# Reading a minibinder interface on a Clostridium ABC-three component protein

The target is ABC-three component system middle component 6 from Clostridium, possibly a single domain of it. The binder is a 77-residue minibinder with four helices.

Target sequence: MILPSKHVKLSESLIGLGAFIIELLNNEPMSLEDSWERFNKEYIDTEIIRKKHNIDTYIDAIMLLYMVGAIEINDKEELICI

Starting design: SKRKPLLQKVTAFLRLWSRVVTLDEDDREEIKDAFEEVRGDKEKHKEVMREVLEEHAKDKDEAEELQEIFDDIIDAL

Computed backbone of the complex, before any changes:
């Protein structure tokens, strides 16, 4: 049950978006661009996430995850879940 | 993608961040909370980043470079 006074669902928040990104990267490393394409395929096109996050909010989430140490980047410029 | 130059700039930010900033677990949690508090406000995002770099960056000149890259990214969003 979603709380009536809260209009920010888990899939719409930066924290919730981060959880989906981590799930995606847990499967395999990929570049930032590839991760955005795969994110759309896995979660948006399938309607698991109903709000269509634009690339701008995706970039915000990626930068935050990186700054807090949840993901890393390797020598091939691929994002890695730690 | 029409956003490819932006994504390249984000990648550059991430690599420079790793060289310039070292955080412990408590710092990472505080930074997470600070950025979440200001989501949706570009100017406050830039202010939070400035405060983070003033406190945690190893080198002042690289911190200024990192801030400029961050500001450029935020302005493009």
């Amino acid at each position: 049950m979603i709380l009536p006074s809260k209009h920010v669902k888990l899939s719409e928040s930066l924290i919730g978006l981060g959880a989906f990104i981590i799930e995606l990267l847990n499967n395999e490393p990929m570049s930032l661009e590839d991760s955005w394409e795969r994110f759309n395929k896995e979660y948006i096109d399938t309607e698991i996430i109903r709000k269509k996050h634009n690339i701008d909010t995706y970039i915000d989430a990626i930068m935050l995850l990186y700054m807090v140490g949840a993901i890393e980047i390797n020598d091939k410029e691929e994002l890695i879940c730690i | 993608s029409k956003r490819k130059p932006l994504l390249q700039k984000v990648t550059a930010f991430l690599r420079l961040w790793s060289r310039v900033v070292t955080l412990d677990e408590d710092d990472r949690e505080e930074i997470k909370d600070a950025f979440e508090e200001v989501r949706g406000d570009k100017e406050k995002h830039k202010e939070v980043m400035r405060e983070v770099l003033e406190e945690h960056a190893k080198d002042k000149d690289e911190a200024e470079e990192l801030q400029e890259i961050f500001d450029d990214i935020i302005d493009a969003l």

All structures and binding outcomes here are computed, and none has been tested by experiment. Residues belong to the binder unless marked as the target's.

Helix 1 lies across a largely hydrophobic surface, with Leu7, Val10, Phe13, Leu14 and Trp17 covering target Leu32, Ile59, Met63, Tyr66 and Met67. Helix 2 meets target Leu64, Met67 and Val68, while helices 3 and 4 add contacts to the two methionines. Each variant is made from the working design, the best so far, and compared with it.

## 1. Positions 11 and 39

What happens when Thr11 to Arg in helix 1 is paired with Arg39 to Glu in a loop?

Prediction: Affinity falls sharply, and the starting design stays. Thr11 rests against target Glu77 and Arg39 grazes target Leu14, but the variant has no reliable pose, so contacts cannot explain the loss.

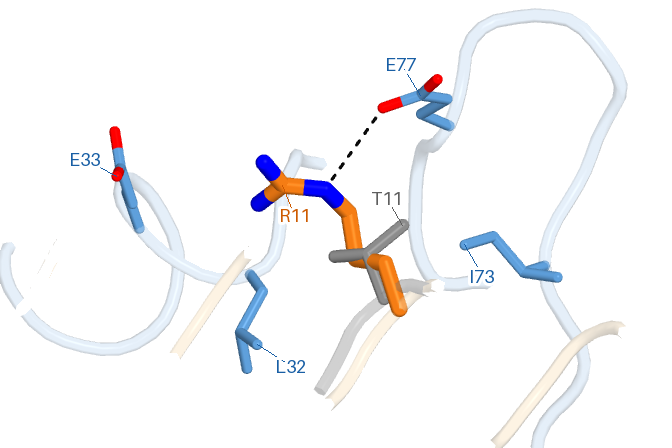
Thr11 to Arg near target Leu32, Glu33, Ile73 and Glu77, with the old side chain gray, the new one orange and target residues blue. In every panel, a dashed line is a polar contact in that particular model; the text counts only contacts that most of the models share.

## 2. Positions 45 and 77

How do His45 to Lys in helix 3 and Leu77 to Gln at the C-terminus fare?

Prediction: Affinity increases, and both mutations enter the working design. His45 has no lasting contact, whereas Lys45 forms a salt bridge with target Asp60. Gln77 gives up leucine's packing on target Ile59 but hydrogen-bonds to target Asp60 and the backbone of target Asp56. Glu36 also gains hydrogen bonds to the backbone of target Leu14 and Ile15. Both new side chains plausibly suit this acidic patch.

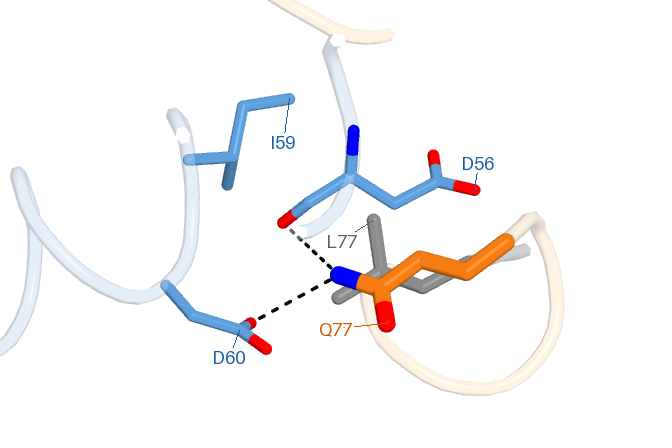
Leu77 to Gln beside target Asp56, Ile59 and Asp60.

## 3. Positions 6, 7 and 28

What follows from Leu6 to Arg and Leu7 to Tyr in helix 1, with Arg28 to Lys in helix 2?

Prediction: The variant binds more tightly and becomes the working design. Arg6 trades packing on target Ile59 for a salt bridge with target Asp56. Tyr7 keeps target Leu32 and Glu33 and touches target Ile55 instead of Ile59. Lys28 still packs against target Val68 and adds a hydrogen bond to its backbone. The new polar contacts may outweigh Gln77's lost backbone bond, though no mutation can be credited alone.

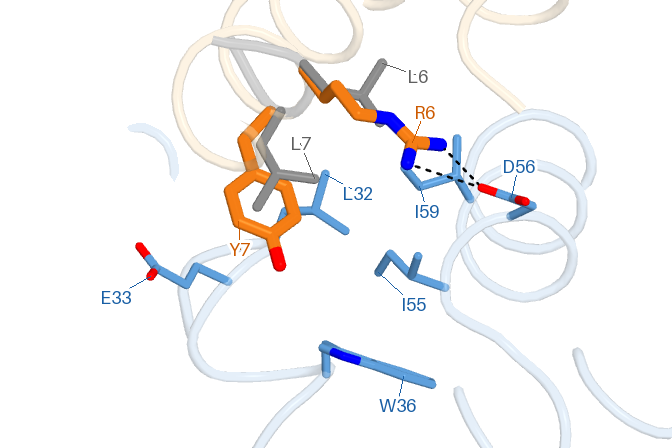
Leu7 to Tyr and Leu6 to Arg near target Leu32, Glu33, Ile55, Asp56 and Ile59.

## 4. Positions 39 and 77

What do the loop mutations Arg39 to Phe and Gln77 to Lys do?

Prediction: Affinity is essentially unchanged, so neither is kept. Phe39 extends arginine's contact with target Leu14 to target Ser13 and Thr57, while Lys77 loses glutamine's hold on target Asp56 and Asp60. Gain and loss may cancel.

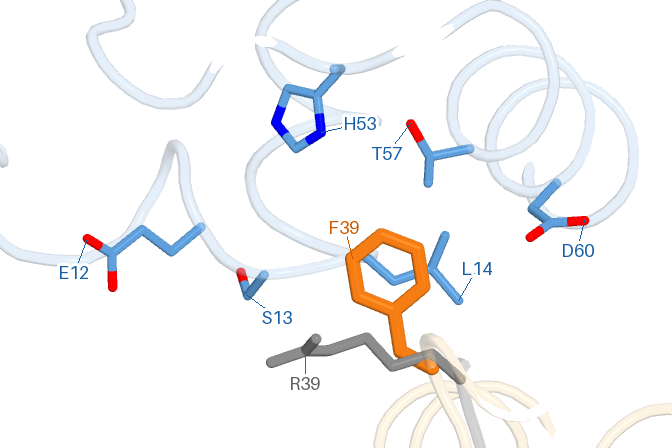
Arg39 to Phe near target Ser13, Leu14 and Thr57.

## 5. Positions 4 and 15

How does helix 1 respond to Lys4 to Arg and Arg15 to Lys?

Prediction: Affinity holds steady, and the working design stands. Position 4 goes from no lasting contact to brushing target Glu33. Lys15 replaces a hydrogen bond to the backbone of target Asn74 with a salt bridge to target Glu77, apparently an even exchange.

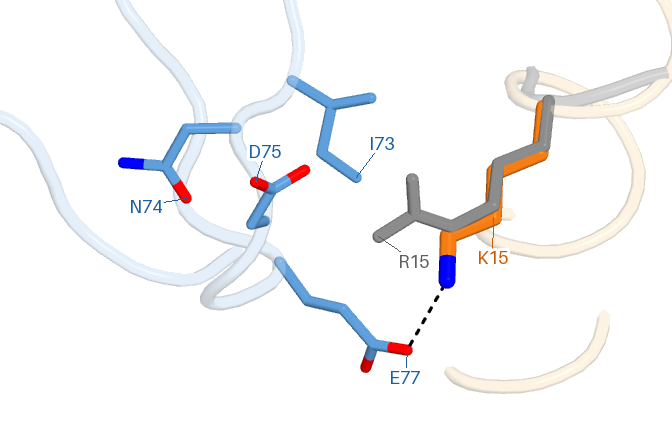
Arg15 to Lys near target Ile73, Asn74 and Glu77.

## 6. Positions 14, 28 and 36

What comes of Leu14 to Ala in helix 1, with Lys28 to Phe and Glu36 to Val in helix 2?

Prediction: Together they are expected to reduce affinity greatly and are discarded. Ala14 loses target Met63 and the backbone hydrogen bond to target Tyr66. Phe28 and Val36 still touch the target, but their side chains cannot hydrogen-bond, so the bonds to the backbone of target Val68, Leu14 and Ile15 vanish. Any of these losses could matter.

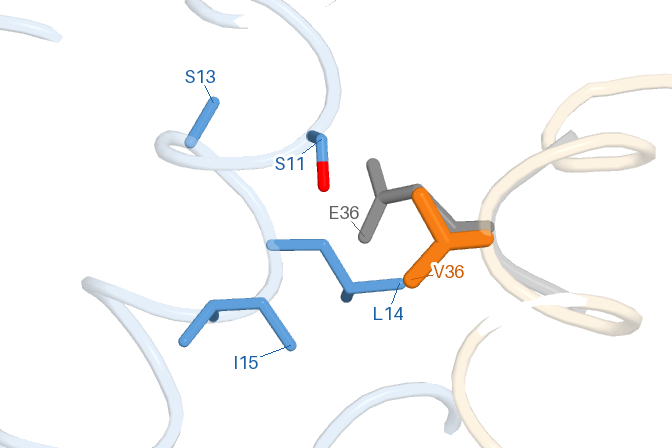
Glu36 to Val beside target Ser11, Ser13, Leu14 and Ile15.

## 7. Positions 3, 7 and 13

What about Arg3 to Leu, Tyr7 to Ala and Phe13 to Trp, all in helix 1?

Prediction: Affinity is comparable, and the variant is set aside. Ala7 keeps only target Leu32. Leu3, replacing an arginine with no stable contact, covers target Leu32, Glu33, Trp36 and Ile55, perhaps standing in for the tyrosine. Trp13 packs on target Met63 and Met67 as phenylalanine does.

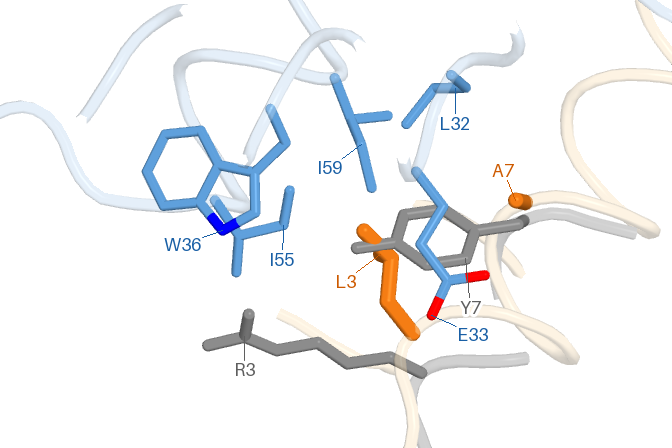
Arg3 to Leu and Tyr7 to Ala near target Leu32, Glu33, Trp36 and Ile55.

## 8. Positions 6 and 29

Where do Arg6 to Leu in helix 1 and Glu29 to Gln in helix 2 lead?

Prediction: Affinity barely moves, and neither is adopted. Leu6 exchanges the salt bridge with target Asp56 for packing on target Ile59, and Ser1 and Arg3 pick up contacts. Position 29 makes no lasting contact either way. The salt bridge therefore looks replaceable.

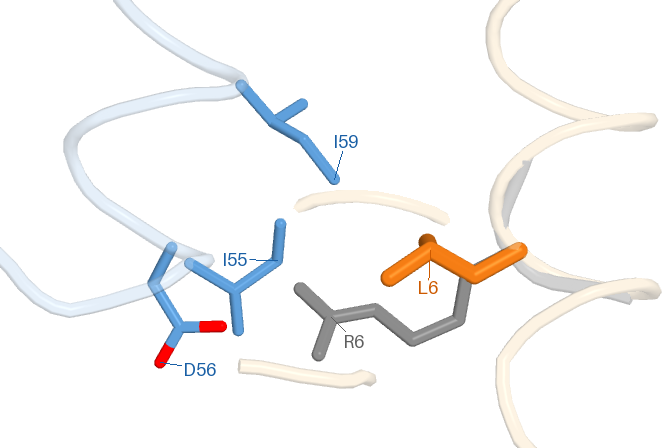
Arg6 to Leu near target Ile55, Asp56 and Ile59.

## 9. Positions 3, 15 and 49

How do Arg3 to Gln and Arg15 to Gln in helix 1 combine with Met49 to Phe in helix 3?

Prediction: The variant binds about as tightly and is not retained. Gln3 only skims target Ile55, and Gln15 loses the bond to target Asn74, suggesting that neither arginine is essential. Phe49 preserves the hydrophobic contact with target Met67.

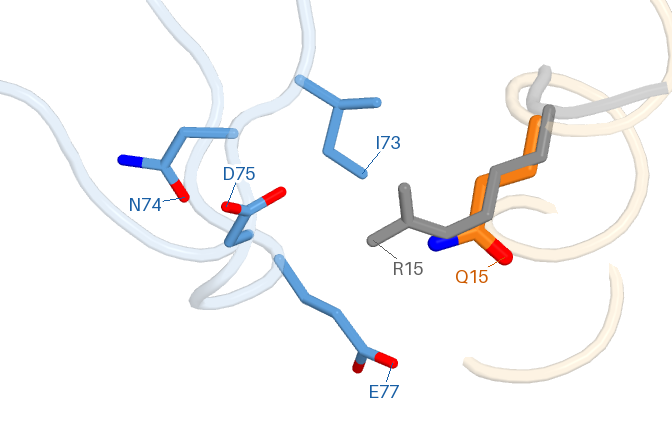
Arg15 to Gln near target Ile73, Asn74 and Glu77.

## 10. Positions 6 and 35

What results from Arg6 to Tyr in helix 1 and Phe35 to Trp in helix 2?

Prediction: Affinity stays level, leaving the working design in place. Tyr6 replaces the salt bridge to target Asp56 with a hydrogen bond and packs on target Ile59. Trp35 keeps target Leu64 and Met67, adding target Leu14 and a bond to the backbone of target Asp60. However, Phe13 and Met49 lose target Met67 and Glu36 loses a backbone bond, so the larger ring may displace its neighbours.

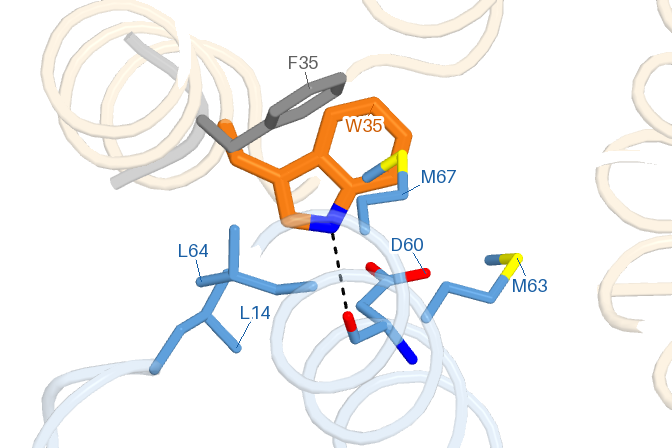
Phe35 to Trp among target Leu14, Asp60, Leu64 and Met67.

## 11. Positions 14 and 36

What is the effect of Leu14 to Trp in helix 1 with Glu36 to Leu in helix 2?

Prediction: Affinity decreases steeply, and both are dropped. Trp14 leaves target Met63 and reaches target Ile62, Ile73 and Leu79 while keeping target Tyr66. Leu36 packs on target Leu14 and Ile15 but cannot bond to their backbone, and Lys28's bond to target Val68 also goes. The extra packing apparently cannot offset a loosened helix 2.

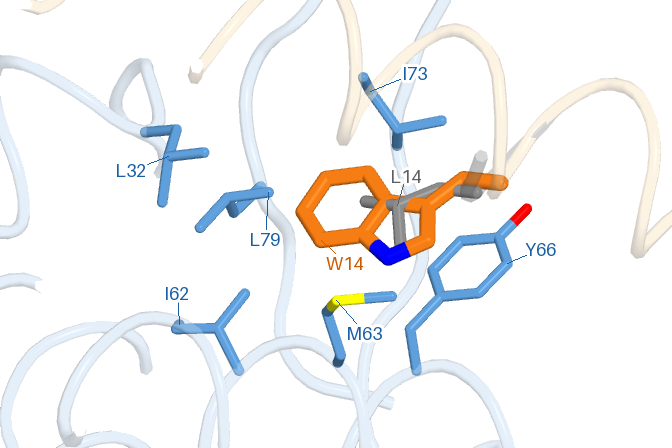
Leu14 to Trp among target Ile62, Met63, Tyr66, Ile73 and Leu79.

## 12. Positions 35 and 73

How does the design take Phe35 to Leu in helix 2 and Ile73 to Gln in helix 4?

Prediction: It binds more weakly, so neither carries forward. Leu35 keeps target Leu64 but no longer reaches target Met67. Gln73 keeps target Met63 and adds target Ile59, placing a polar amide against nonpolar side chains. Either could be costly, as could Lys28's lost hydrogen bond.

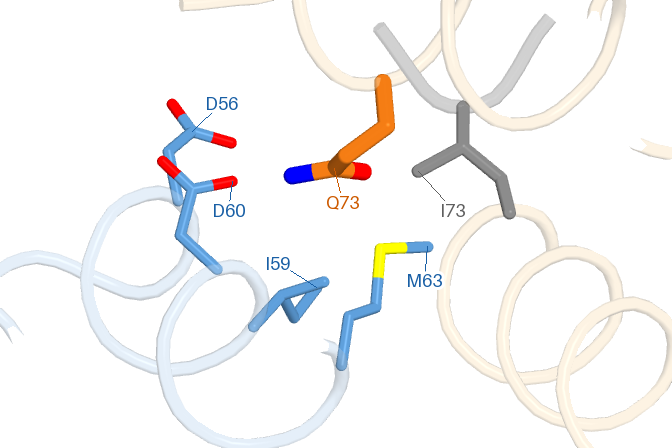
Ile73 to Gln near target Ile59 and Met63.

## 13. Positions 23, 49 and 77

What happens with Leu23 to Phe and Gln77 to Asn in loops, plus Met49 to Gln in helix 3?

Prediction: Affinity falls, and the variant is rejected. Phe23 meets target Met67 more fully than leucine, but polar Gln49 hardly touches it. The shorter Asn77 loses the hydrogen bond to target Asp60. Variant 4 tolerates losing that bond, which casts suspicion on position 49.

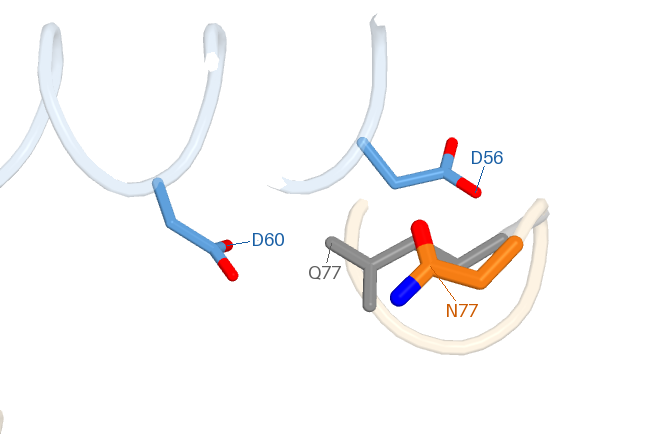
Gln77 to Asn beside target Asp56 and Asp60.

## 14. Positions 7 and 17

What do Tyr7 to Ser and Trp17 to Phe do in helix 1?

Prediction: The pair is expected to reduce affinity and is left behind. Ser7 hydrogen-bonds to target Glu33 but loses target Leu32 and Ile55. Phe17 retains target Met67 but loses target Tyr66. Thinner hydrophobic coverage is the likely cause, with no Leu3 to compensate as in variant 7.

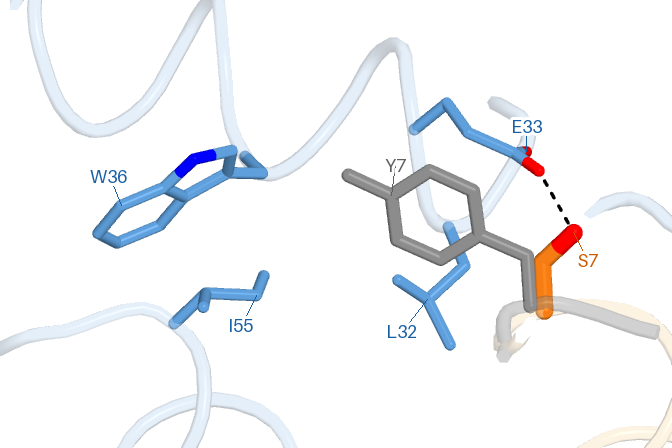
Tyr7 to Ser near target Leu32, Glu33 and Ile55.

## 15. Positions 10, 35 and 73

How do Val10 to Trp, Phe35 to Ser and Ile73 to Tyr, in helices 1, 2 and 4, work together?

Prediction: The variant binds far more weakly and is not kept. Trp10 adds target Ile62, Met63 and Leu79 to valine's contacts, and Tyr73 adds target Ile59 and a hydrogen bond to target Asp60. Ser35 loses target Met67. Two bulky rings may crowd the interface while serine leaves a gap.

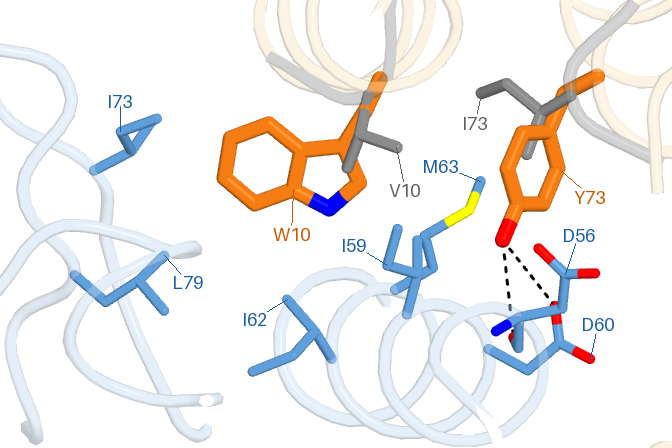
Val10 to Trp and Ile73 to Tyr near target Ile59, Asp60, Ile62, Met63 and Leu79.

## 16. Positions 39 and 45

What follows from Arg39 to Ala in a loop and Lys45 to Glu in helix 3?

Prediction: Affinity decreases, and the working design remains. Ala39 still touches target Leu14, but Glu45 puts a negative charge beside target Asp60 in place of a salt bridge. Repulsion is a plausible cause, although helix 2 also loses contacts with target Val68.

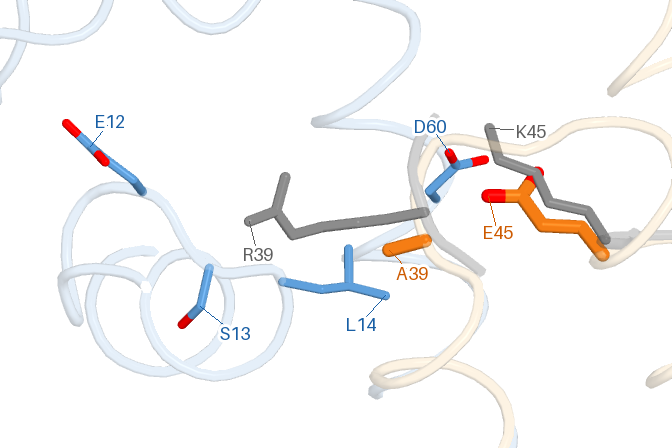
Arg39 to Ala and Lys45 to Glu near target Ser13, Leu14 and Asp60.

## 17. Positions 13 and 49

What comes of Phe13 to His in helix 1 and Met49 to Lys in helix 3?

Prediction: Affinity falls dramatically, and both are discarded. No dependable pose emerges, so the new contacts are unknown. Both original residues cover target Met67, and Phe13 also covers target Met63, so polar replacements probably suit this nonpolar patch poorly.

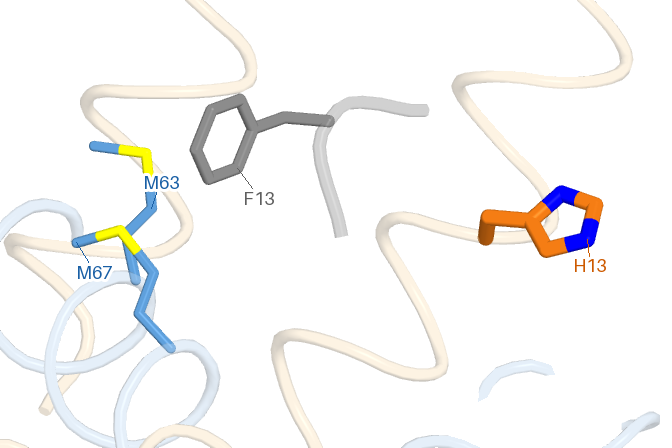
Phe13 to His near target Met63 and Met67, with the variant overlaid on the working design's pose.

## 18. Positions 7, 15 and 39

How do Tyr7 to Arg and Arg15 to Asn in helix 1 fare with Arg39 to Phe in a loop?

Prediction: The variant binds more weakly and is passed over. Arg7 forms salt bridges with target Glu33 and Glu77 but abandons target Leu32 and Ile55. Asn15 loses the bond to target Asn74, Ser18 loses its bond to target Tyr66, and Phe39 packs as in variant 4. Charge pairing seems a poor substitute for hydrophobic contact at position 7.

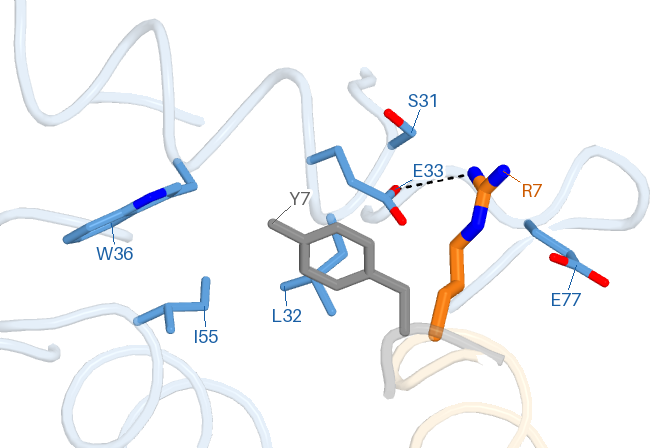
Tyr7 to Arg near target Leu32, Glu33, Ile55 and Glu77.

## 19. Positions 31, 36 and 73

What about Ile31 to Val and Glu36 to Asp in helix 2, with Ile73 to Ala in helix 4?

Prediction: Affinity decreases greatly, and none is adopted. Position 31 only brushes target Leu64 either way. Asp36 keeps the bond to the backbone of target Leu14 but loses the one to target Ile15, and Ala73 loses target Met63. Both side chains are probably too short.

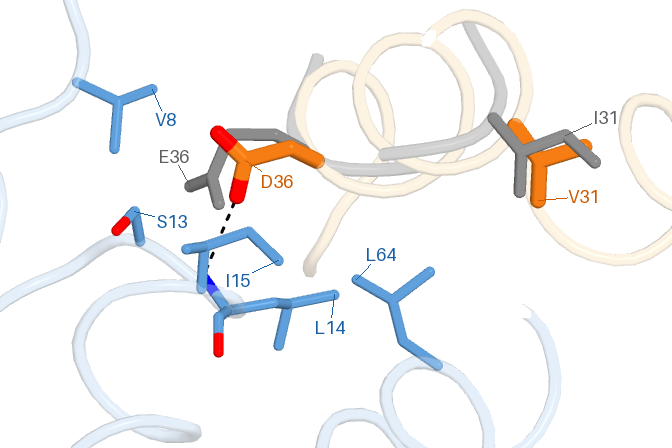
Glu36 to Asp and Ile31 to Val near target Ser13, Leu14, Ile15 and Leu64.

## The final design

Variant 3 is the best overall and is predicted to bind far more tightly than the starting design, with a confidently modelled interface. It carries Leu6 to Arg, Leu7 to Tyr, Arg28 to Lys, His45 to Lys and Leu77 to Gln.

Final sequence: SKRKPRYQKVTAFLRLWSRVVTLDEDDKEEIKDAFEEVRGDKEKKKEVMREVLEEHAKDKDEAEELQEIFDDIIDAQ

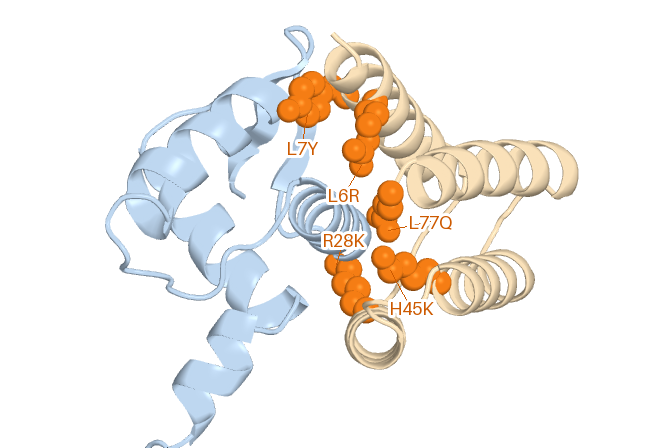
The final complex, with the target pale blue, the binder pale orange and side chains that differ from the start as orange spheres.

## What this target wants

Every variant combines mutations, so these preferences are inferred from patterns. The predictions favor hydrophobic cover over target Met63, Leu64, Tyr66 and Met67: aromatic rings at binder positions 13 and 35, Trp17, Leu14, Ile73, and Met or Phe at 49. They also favor covering target Leu32 and Ile55, with Tyr7 or possibly Leu3, and keeping Val10 against target Ile59.

Around that core, they favor Glu36 bonding to the backbone of target Leu14 and Ile15, Lys28 at target Val68, and Lys45 with Gln77 at target Asp60. Positions 3, 6 and 15 appear more forgiving.

The predictions argue against small or polar residues in the hydrophobic core, a negative charge beside target Asp60, and replacing Glu36 with a shorter or nonpolar side chain. Tryptophan at 10 or 14 adds contacts, yet appears only in variants predicted to bind much more weakly.